The target is a SpoIIAA-like protein from Pontibacter.

Target sequence: MVTPIPAATHDTPMREFKSATGKTYLTISHDKKNRWIYNNWTGYVSTDNVKVGSTSFLEVLQQTGCAFTLIDNRELVGPWDQSLEWIKNEWVPAAKKVGLRFYAHVVNKDTFAEAAALQMQDFVKGEFEMRVFYSMPDAQEWLQQQMSVPI

Starting minibinder sequence: MKFTEKLAALEDAFEKGARKKISITFQIKFLKKILKDLDELKKENKDFEKYDVYEEFLELEKQIKKYFKRLKKRRRKKQ

The two are predicted to dock like this:
């Protein structure tokens, strides 16, 4: 079940995305204290899951005007590289257009999910700043540092 | 159990097993078991392509087969 952001809200409510089997595969929230959009991807994800969730993520970016994102993929299992073609050709240009600037991506080392993240990092060069991290504190610190640089 | 509930249970088993720190040999054996159970679930349910979760079944099966193939490659390279 997807809960879109109401048009007239001052806060972005948590969005939750469930597969047809009832499993939550993505949550999206606006962390207003830290001033970033937080995504938590969980389990395996189909290409359709990625399209639905990432399209909603674009809506959140556009509605909030937030340029800083924290992507928590530590609970993501298996390879997701089948989604990279769509991400490269459709999602990345759209995300740049709506003002995304900093994309912190947290994964676990030596996983197939990490391999897909490194491929993504390679093709987003020149579009927006994407950086892969292996701990949440490092990713959070990086985003905070970017907020201190107004250019 | 209904088809959707059985599929969800296999999905959960896959995800939990994929997160476990166990040997590649045990991971491969585990994935073989899940693939067998998925195949049995399909065979037990005539016209399964008419279920709401048909596409989810196909995608889960595809993902597990991909994971399995990559683990087998990784095991061979470690020799």
């Amino acid at each position: 079940m997807v809960t879109p952001i109401p048009a007239a809200t001052h806060d972005t409510p948590m969005r939750e995305f469930k597969s047809a089997t009832g499993k939550t595969y993505l949550t999206i929230s606006h962390d207003k204290k830290n001033r970033w959009i937080y995504n938590n991807w969980t389990g395996y994800v189909s290409t359709d899951n990625v399209k639905v969730g990432s399209t909603s993520f674009l809506e959140v970016l556009q509605q909030t005007g937030c340029a800083f994102t924290l992507i928590d993929n530590r609970e993501l299992v298996g390879p997701w590289d089948q989604s990279l073609e769509w991400i490269k050709n459709e999602w990345v240009p759209a995300a740049k257009k709506v003002g995304l600037r900093f994309y912190a991506h947290v994964v676990n080392k030596d996983t197939f999910a990490e391999a897909a993240a490194l491929q993504m990092q390679d093709f987003v060069k020149g579009e927006f700043e994407m950086r892969v991290f292996y701990s949440m504190p490092d990713a959070q610190e990086w985003l905070q540092q970017q907020m201190s640089v107004p250019i | 159990m209904k088809f959707t509930e059985k599929l969800a249970a296999l999905e959960d088993a896959f995800e939990k097993g994929a997160r476990k720190k166990i040997s590649i040999t045990f991971q491969i054996k585990f994935l073989k078991k899940i693939l067998k159970d998925l195949d049995e679930l399909k065979k037990e349910n005539k016209d399964f392509e008419k279920y709401d979760v048909y596409e989810e079944f196909l995608e889960l099966e595809k993902q597990i087969k991909k994971y399995f193939k990559r683990l087998k490659k990784r095991r061979r390279k470690k020799q």

All structures and binding effects described here are model predictions, and none is an experimental finding.

The first round mutates the binder with R19→S and Y67→R, and this variant is predicted to bind far less tightly than the running best, here the starting design. R19, on helix 1, forms a salt bridge with the target's E75 and leans on its V77, while Y67, on helix 3, covers the target's G78 and F112. The variant cannot be placed reliably on the target, so any explanation is tentative, but weakening both helices' hold at once may be too much.

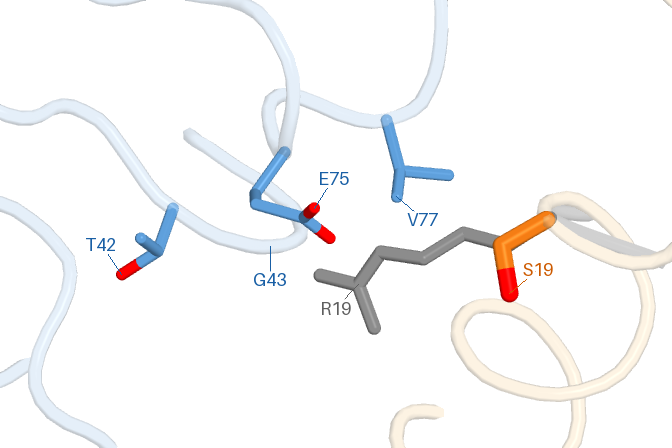
R19→S near the target's E75 and V77, with the old side chain in gray, the new one in orange and target residues in blue. Each close-up shows one of several predicted models, with close polar atoms joined by dashes; the text counts only contacts that most of the models share.

Together, E11→W, E15→V and L60→Q likely make a much looser binder than the running best. All three original residues touch the target's Y44: E11 hydrogen-bonds to it and to the target's T21, E15 bonds to its backbone, and L60 rests against it. No dependable bound structure emerges. Tryptophan and valine cannot reproduce the glutamates' hydrogen bonding, which may contribute.

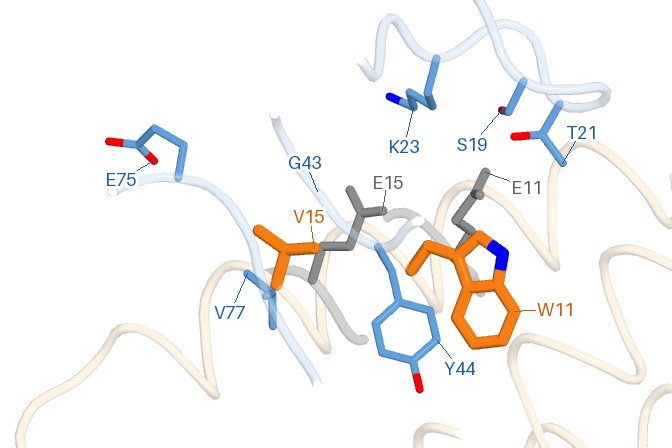
E15→V and E11→W with the target's T21, K23, G43, Y44 and V77.

With E11→D, E56→R and K66→H, predicted binding deteriorates. The shorter D11 still bonds to the target's T21 but no longer reaches Y44. R56 loses a hydrogen bond to the backbone of the target's A20, and H66 trades a salt bridge with the target's D81 for a hydrogen bond. The binder's E59 also ends up near the target's like-charged D48. These less favorable polar interactions plausibly add up.

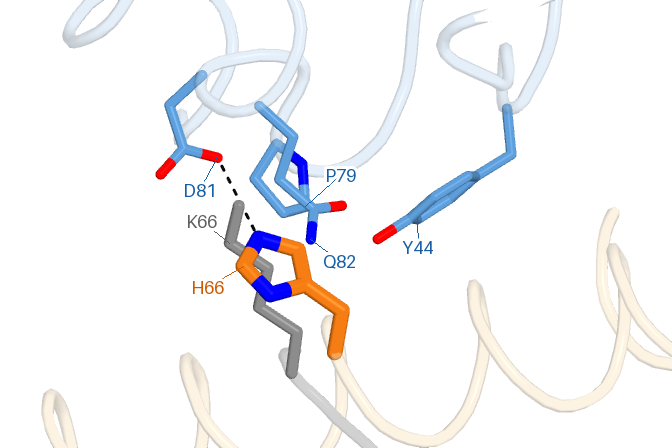
K66→H beside the target's P79, D81 and Q82.

The next round combines E11→M, F14→W and L60→F, and computed binding moves downward. All three new side chains touch the target's Y44, and W14 extends to its V77 and G78. However, methionine gives up E11's hydrogen bonds, and the binder's K66, Y67 and R70 lose contact with the target's G78–P79 stretch. Extra bulk in the middle may displace helix 3.

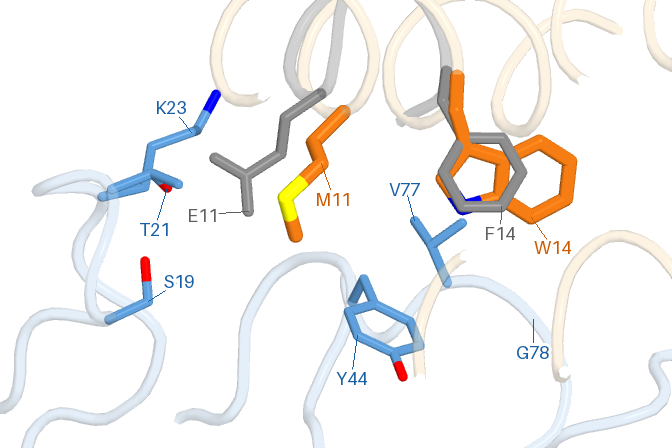
E11→M and F14→W with the target's T21, Y44, V77 and G78.

The binder bearing F14→H, L60→Q and K66→A is expected to stick far worse than the running best. F14 and L60 give the target's Y44 nonpolar neighbors, and K66 pairs with the target's D81. The mutations make the first two polar and remove that charge pair. The variant's placement is too uncertain to show what matters most, though both designs containing L60→Q have now fared very poorly.

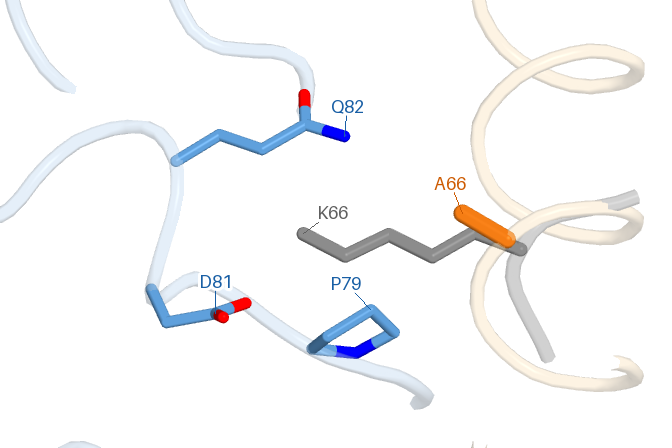
K66→A near the target's P79, D81 and Q82.

When it comes to E15→N and R70→W, predicted binding gets better. N15 keeps the hydrogen bond to the target's Y44 backbone with a shorter, neutral side chain. W70 gives up a salt bridge with the target's D81 and lays its ring against T111 and F112, a sensible match for an aromatic patch. The binder's E59 also gains hydrogen bonds to the target's T47. Credit cannot be divided, and both mutations enter the running best.

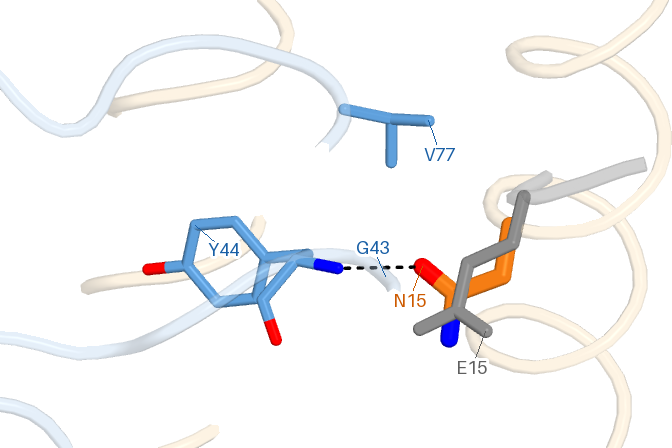
E15→N beside the target's G43, Y44 and V77.

The variant with A18→S and E56→S is predicted to bind less tightly than the running best. S18 still meets the target's V77, but sets a hydroxyl against a nonpolar side chain. E56 rests on the target's A20, whereas the small S56 only grazes A20 and Y44. Thinner coverage is a possible cause, as is serine's modest tendency to form helices.

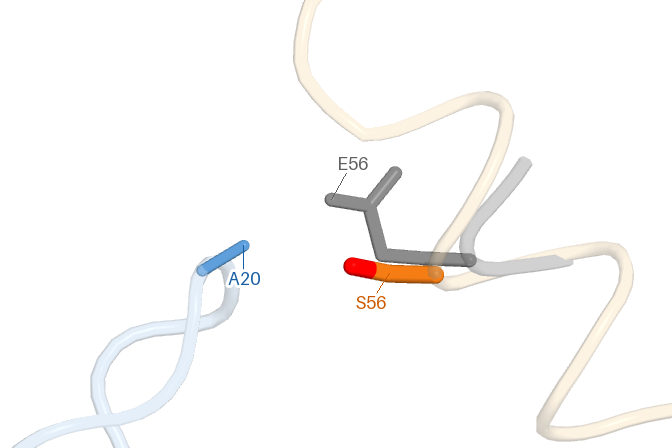
E56→S next to the target's A20.

E11→R, R19→S and Y67→E likely loosen binding. R11 exchanges the hydrogen bond to the target's T21 for bonds to its Y44 backbone and N49. S19 loses the salt bridge with the target's E75 and finds no lasting partner. E67 scarcely reaches the target's G78, P79 and F112, a largely nonpolar surface that probably suits the tyrosine ring better than a carboxylate.

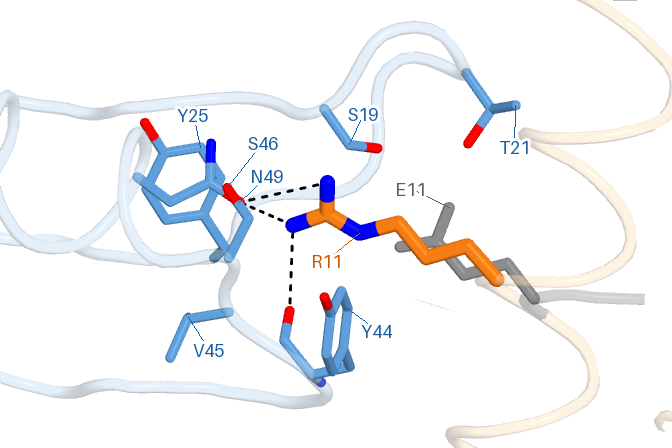
E11→R among the target's T21, Y44 and N49.

For R19→L and E56→F, computed binding improves. L19 forgoes the salt bridge and instead nestles against the target's E75 and V77, so that charge pair appears dispensable. Where E56 touches only the target's A20, F56 spreads across S19, A20, T21, Y44 and S46. Both mutations replace a flexible charged group with nonpolar surface that can be buried, which may explain the gain. Both are carried forward.

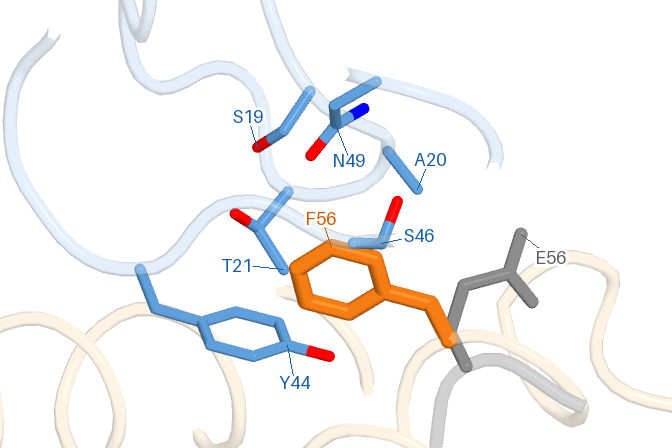
E56→F among the target's S19, A20, T21, Y44 and S46.

The round with L19→K, Q63→R and R74→Y sends predicted binding sharply downward. K19 restores a salt bridge to the target's E75, and R63 keeps glutamine's contacts with the target's Y44, P79 and Q82. Y74 loses arginine's salt bridge to the target's D110, and the binder's D12 loses some contact with the target's K23. These changes hardly explain so large a drop, though partly burying a charge at position 63 could be costly.

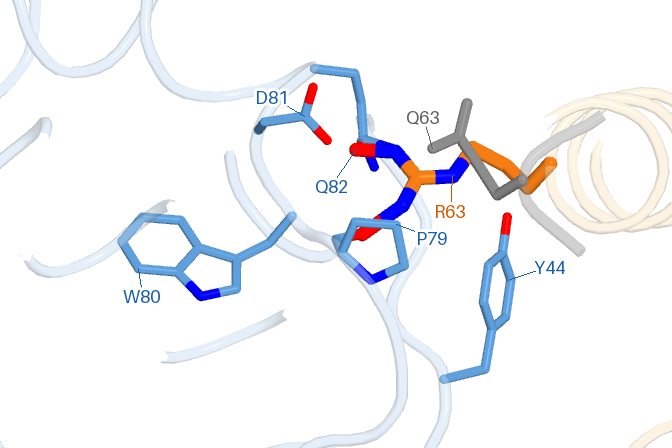
Q63→R beside the target's Y44, P79 and Q82.

A binder carrying E11→A, D12→N and Q63→L is expected to stick far worse than the running best. A11 cannot make the hydrogen bond to the target's T21, and neutral N12 loses the salt bridge to the target's K23. L63 keeps glutamine's neighbors but drops its hydrogen bond to the target's Q82. A plausible reading is that helix 1 relies on its acidic pair to hold the T21–K23 loop.

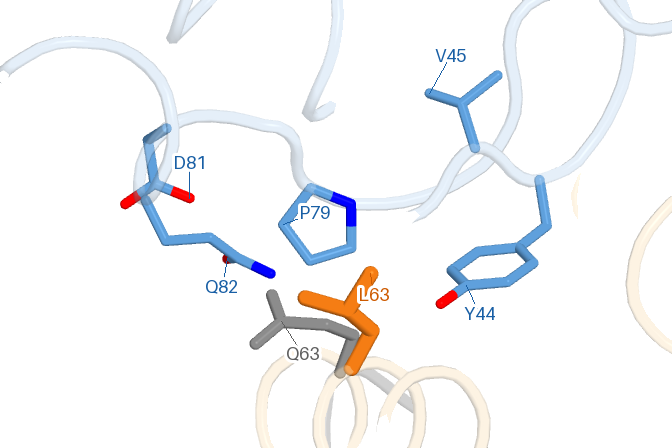
Q63→L beside the target's Y44, P79 and Q82.

With A8→G, G17→V and T25→S, binding gets better in the model. G8 retains a backbone hydrogen bond to the target's K23 while shedding alanine's contact with T21. Positions 17 and 25, the latter on helix 2, have no sustained contact with the target before or after. Elsewhere, the binder's T4 now reaches the target's T21, and F14 meets Y44. A subtle reseating of helix 1 is possible, but the contacts do not settle the cause. All three mutations join the running best.

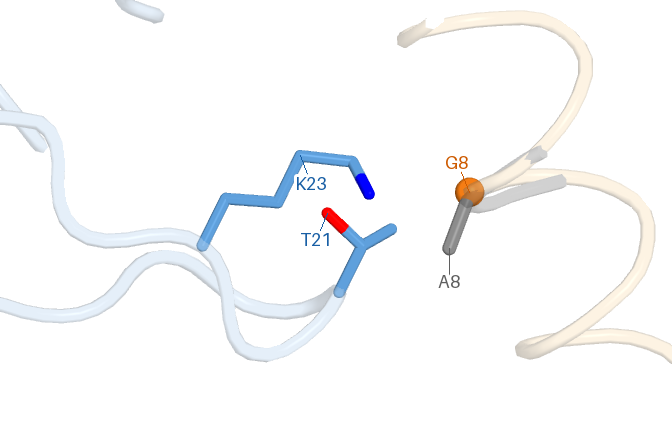
A8→G near the target's T21 and K23.

The F26→E, Q63→F and F68→L variant is predicted to bind more tightly than the running best. Only position 63 holds steady contact with the target. Glutamine there touches Y44, P79 and Q82, whereas phenylalanine spans Y44, G78, P79 and F112, joining the target's aromatic residues across a nonpolar patch. The binder's L60 also gains a backbone hydrogen bond to Y44. F63 is an appealing explanation, but the other mutations could act through the binder's fold, and all three are kept.

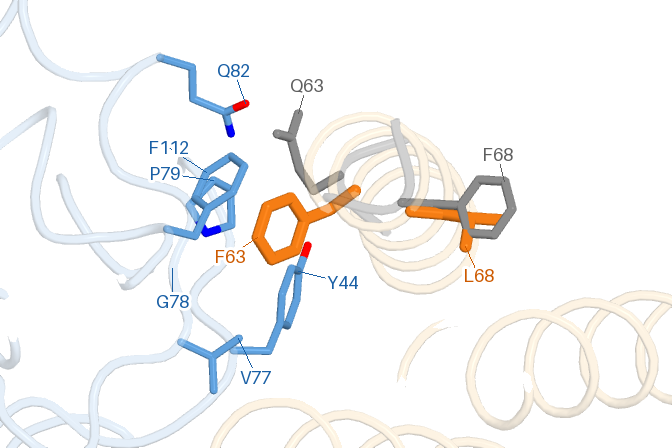
Q63→F and F68→L with the target's Y44, G78, P79 and F112.

F56→Q and L60→M likely leave the binder neither tighter nor looser. Q56 keeps contact with the target's A20, T21 and Y44 while letting go of S19 and S46. M60 preserves leucine's contact and backbone hydrogen bond with Y44. This suggests that position 56 need not be aromatic, at least alongside M60. The running best keeps F56 and L60.

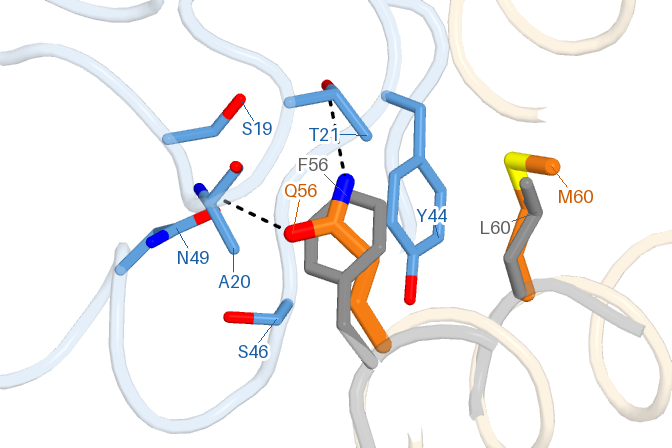
F56→Q and L60→M with the target's A20, T21, Y44 and S46.

For E11→Q, D12→Q and N15→M, modelled binding deteriorates. Q11 still bonds to the target's T21 but leaves Y44, and Q12 touches the target's K23 without a salt bridge. M15 lies along the target's T42, G43 and V77, yet cannot make asparagine's hydrogen bond to the Y44 backbone. The binder's G8 also loses its bond to K23. Charge and specific hydrogen bonds seem to matter more here than simple contact.

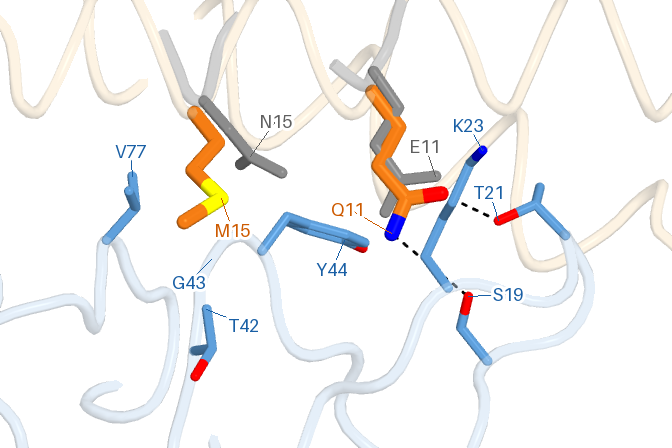
E11→Q and N15→M with the target's T21, K23, G43, Y44 and V77.

Under E11→K and E59→K, predicted binding moves steeply downward. K11 hydrogen-bonds to the target's S19 and T21, but puts a positive charge where glutamate lay beside the target's K23, and the binder's G8 again loses its bond to that lysine. K59 gains a salt bridge with the target's D48 at the cost of hydrogen bonds to T47 and Q82. The new charge pair apparently cannot repay those losses.

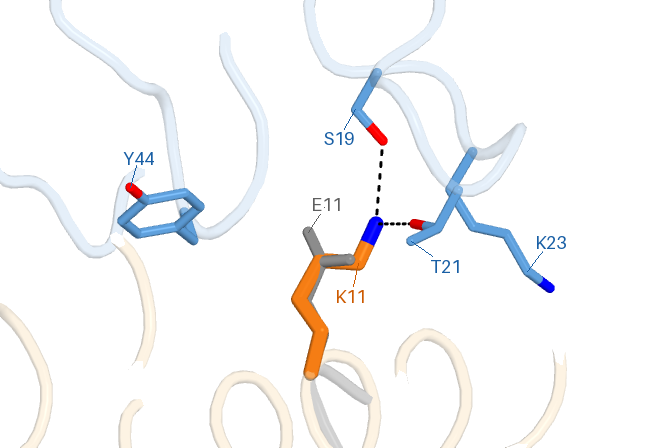
E11→K among the target's S19, T21, K23 and Y44.

The overall best design therefore carries A8→G, E15→N, G17→V, R19→L, T25→S, F26→E, E56→F, Q63→F, F68→L and R70→W. It is predicted to bind far better than the start, with a confidently modelled interface.

Final sequence: MKFTEKLGALEDAFNKVALKKISISEQIKFLKKILKDLDELKKENKDFEKYDVYEFFLELEKFIKKYLKWLKKRRRKKQ

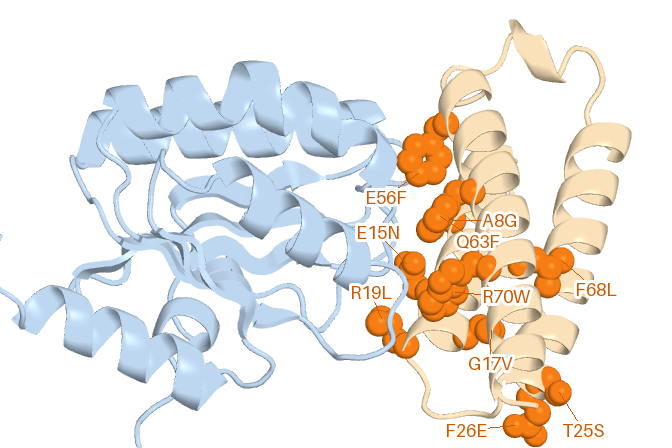
The whole final complex, with the target in pale blue, the binder in pale orange and side chains that differ from the start as orange spheres.

The predictions favor a binder whose helices 1 and 3 flank the target's Y44, though mutations always came in groups, so each preference is an inference. On helix 1, they favor acidic E11 and D12 facing the target's T21 and K23. Every design that replaced E11 fared worse. Position 15 suits a side chain such as asparagine that can bond to the target's Y44 backbone, and nonpolar F14, A18 and L19 suit the target's V77.

On helix 3, the predictions favor a sizeable neutral residue at position 56, phenylalanine or glutamine, over the target's A20 and T21. They favor E59 for hydrogen bonds to the target's T47 and Q82, and leucine or methionine at position 60 against Y44. Aromatic F63, Y67 and W70 cover the target's patch around P79 and F112, with K66 pairing with the target's D81 at its edge.

The changes to avoid are removing or reversing the charges at binder positions 11, 12 and 59, putting charges at 63 or 67, making position 60 polar, and shrinking 19 or 56 to serine. A new salt bridge alone is a poor guide, since the predictions tend to prefer well-fitted nonpolar surface bordered by specific polar bonds.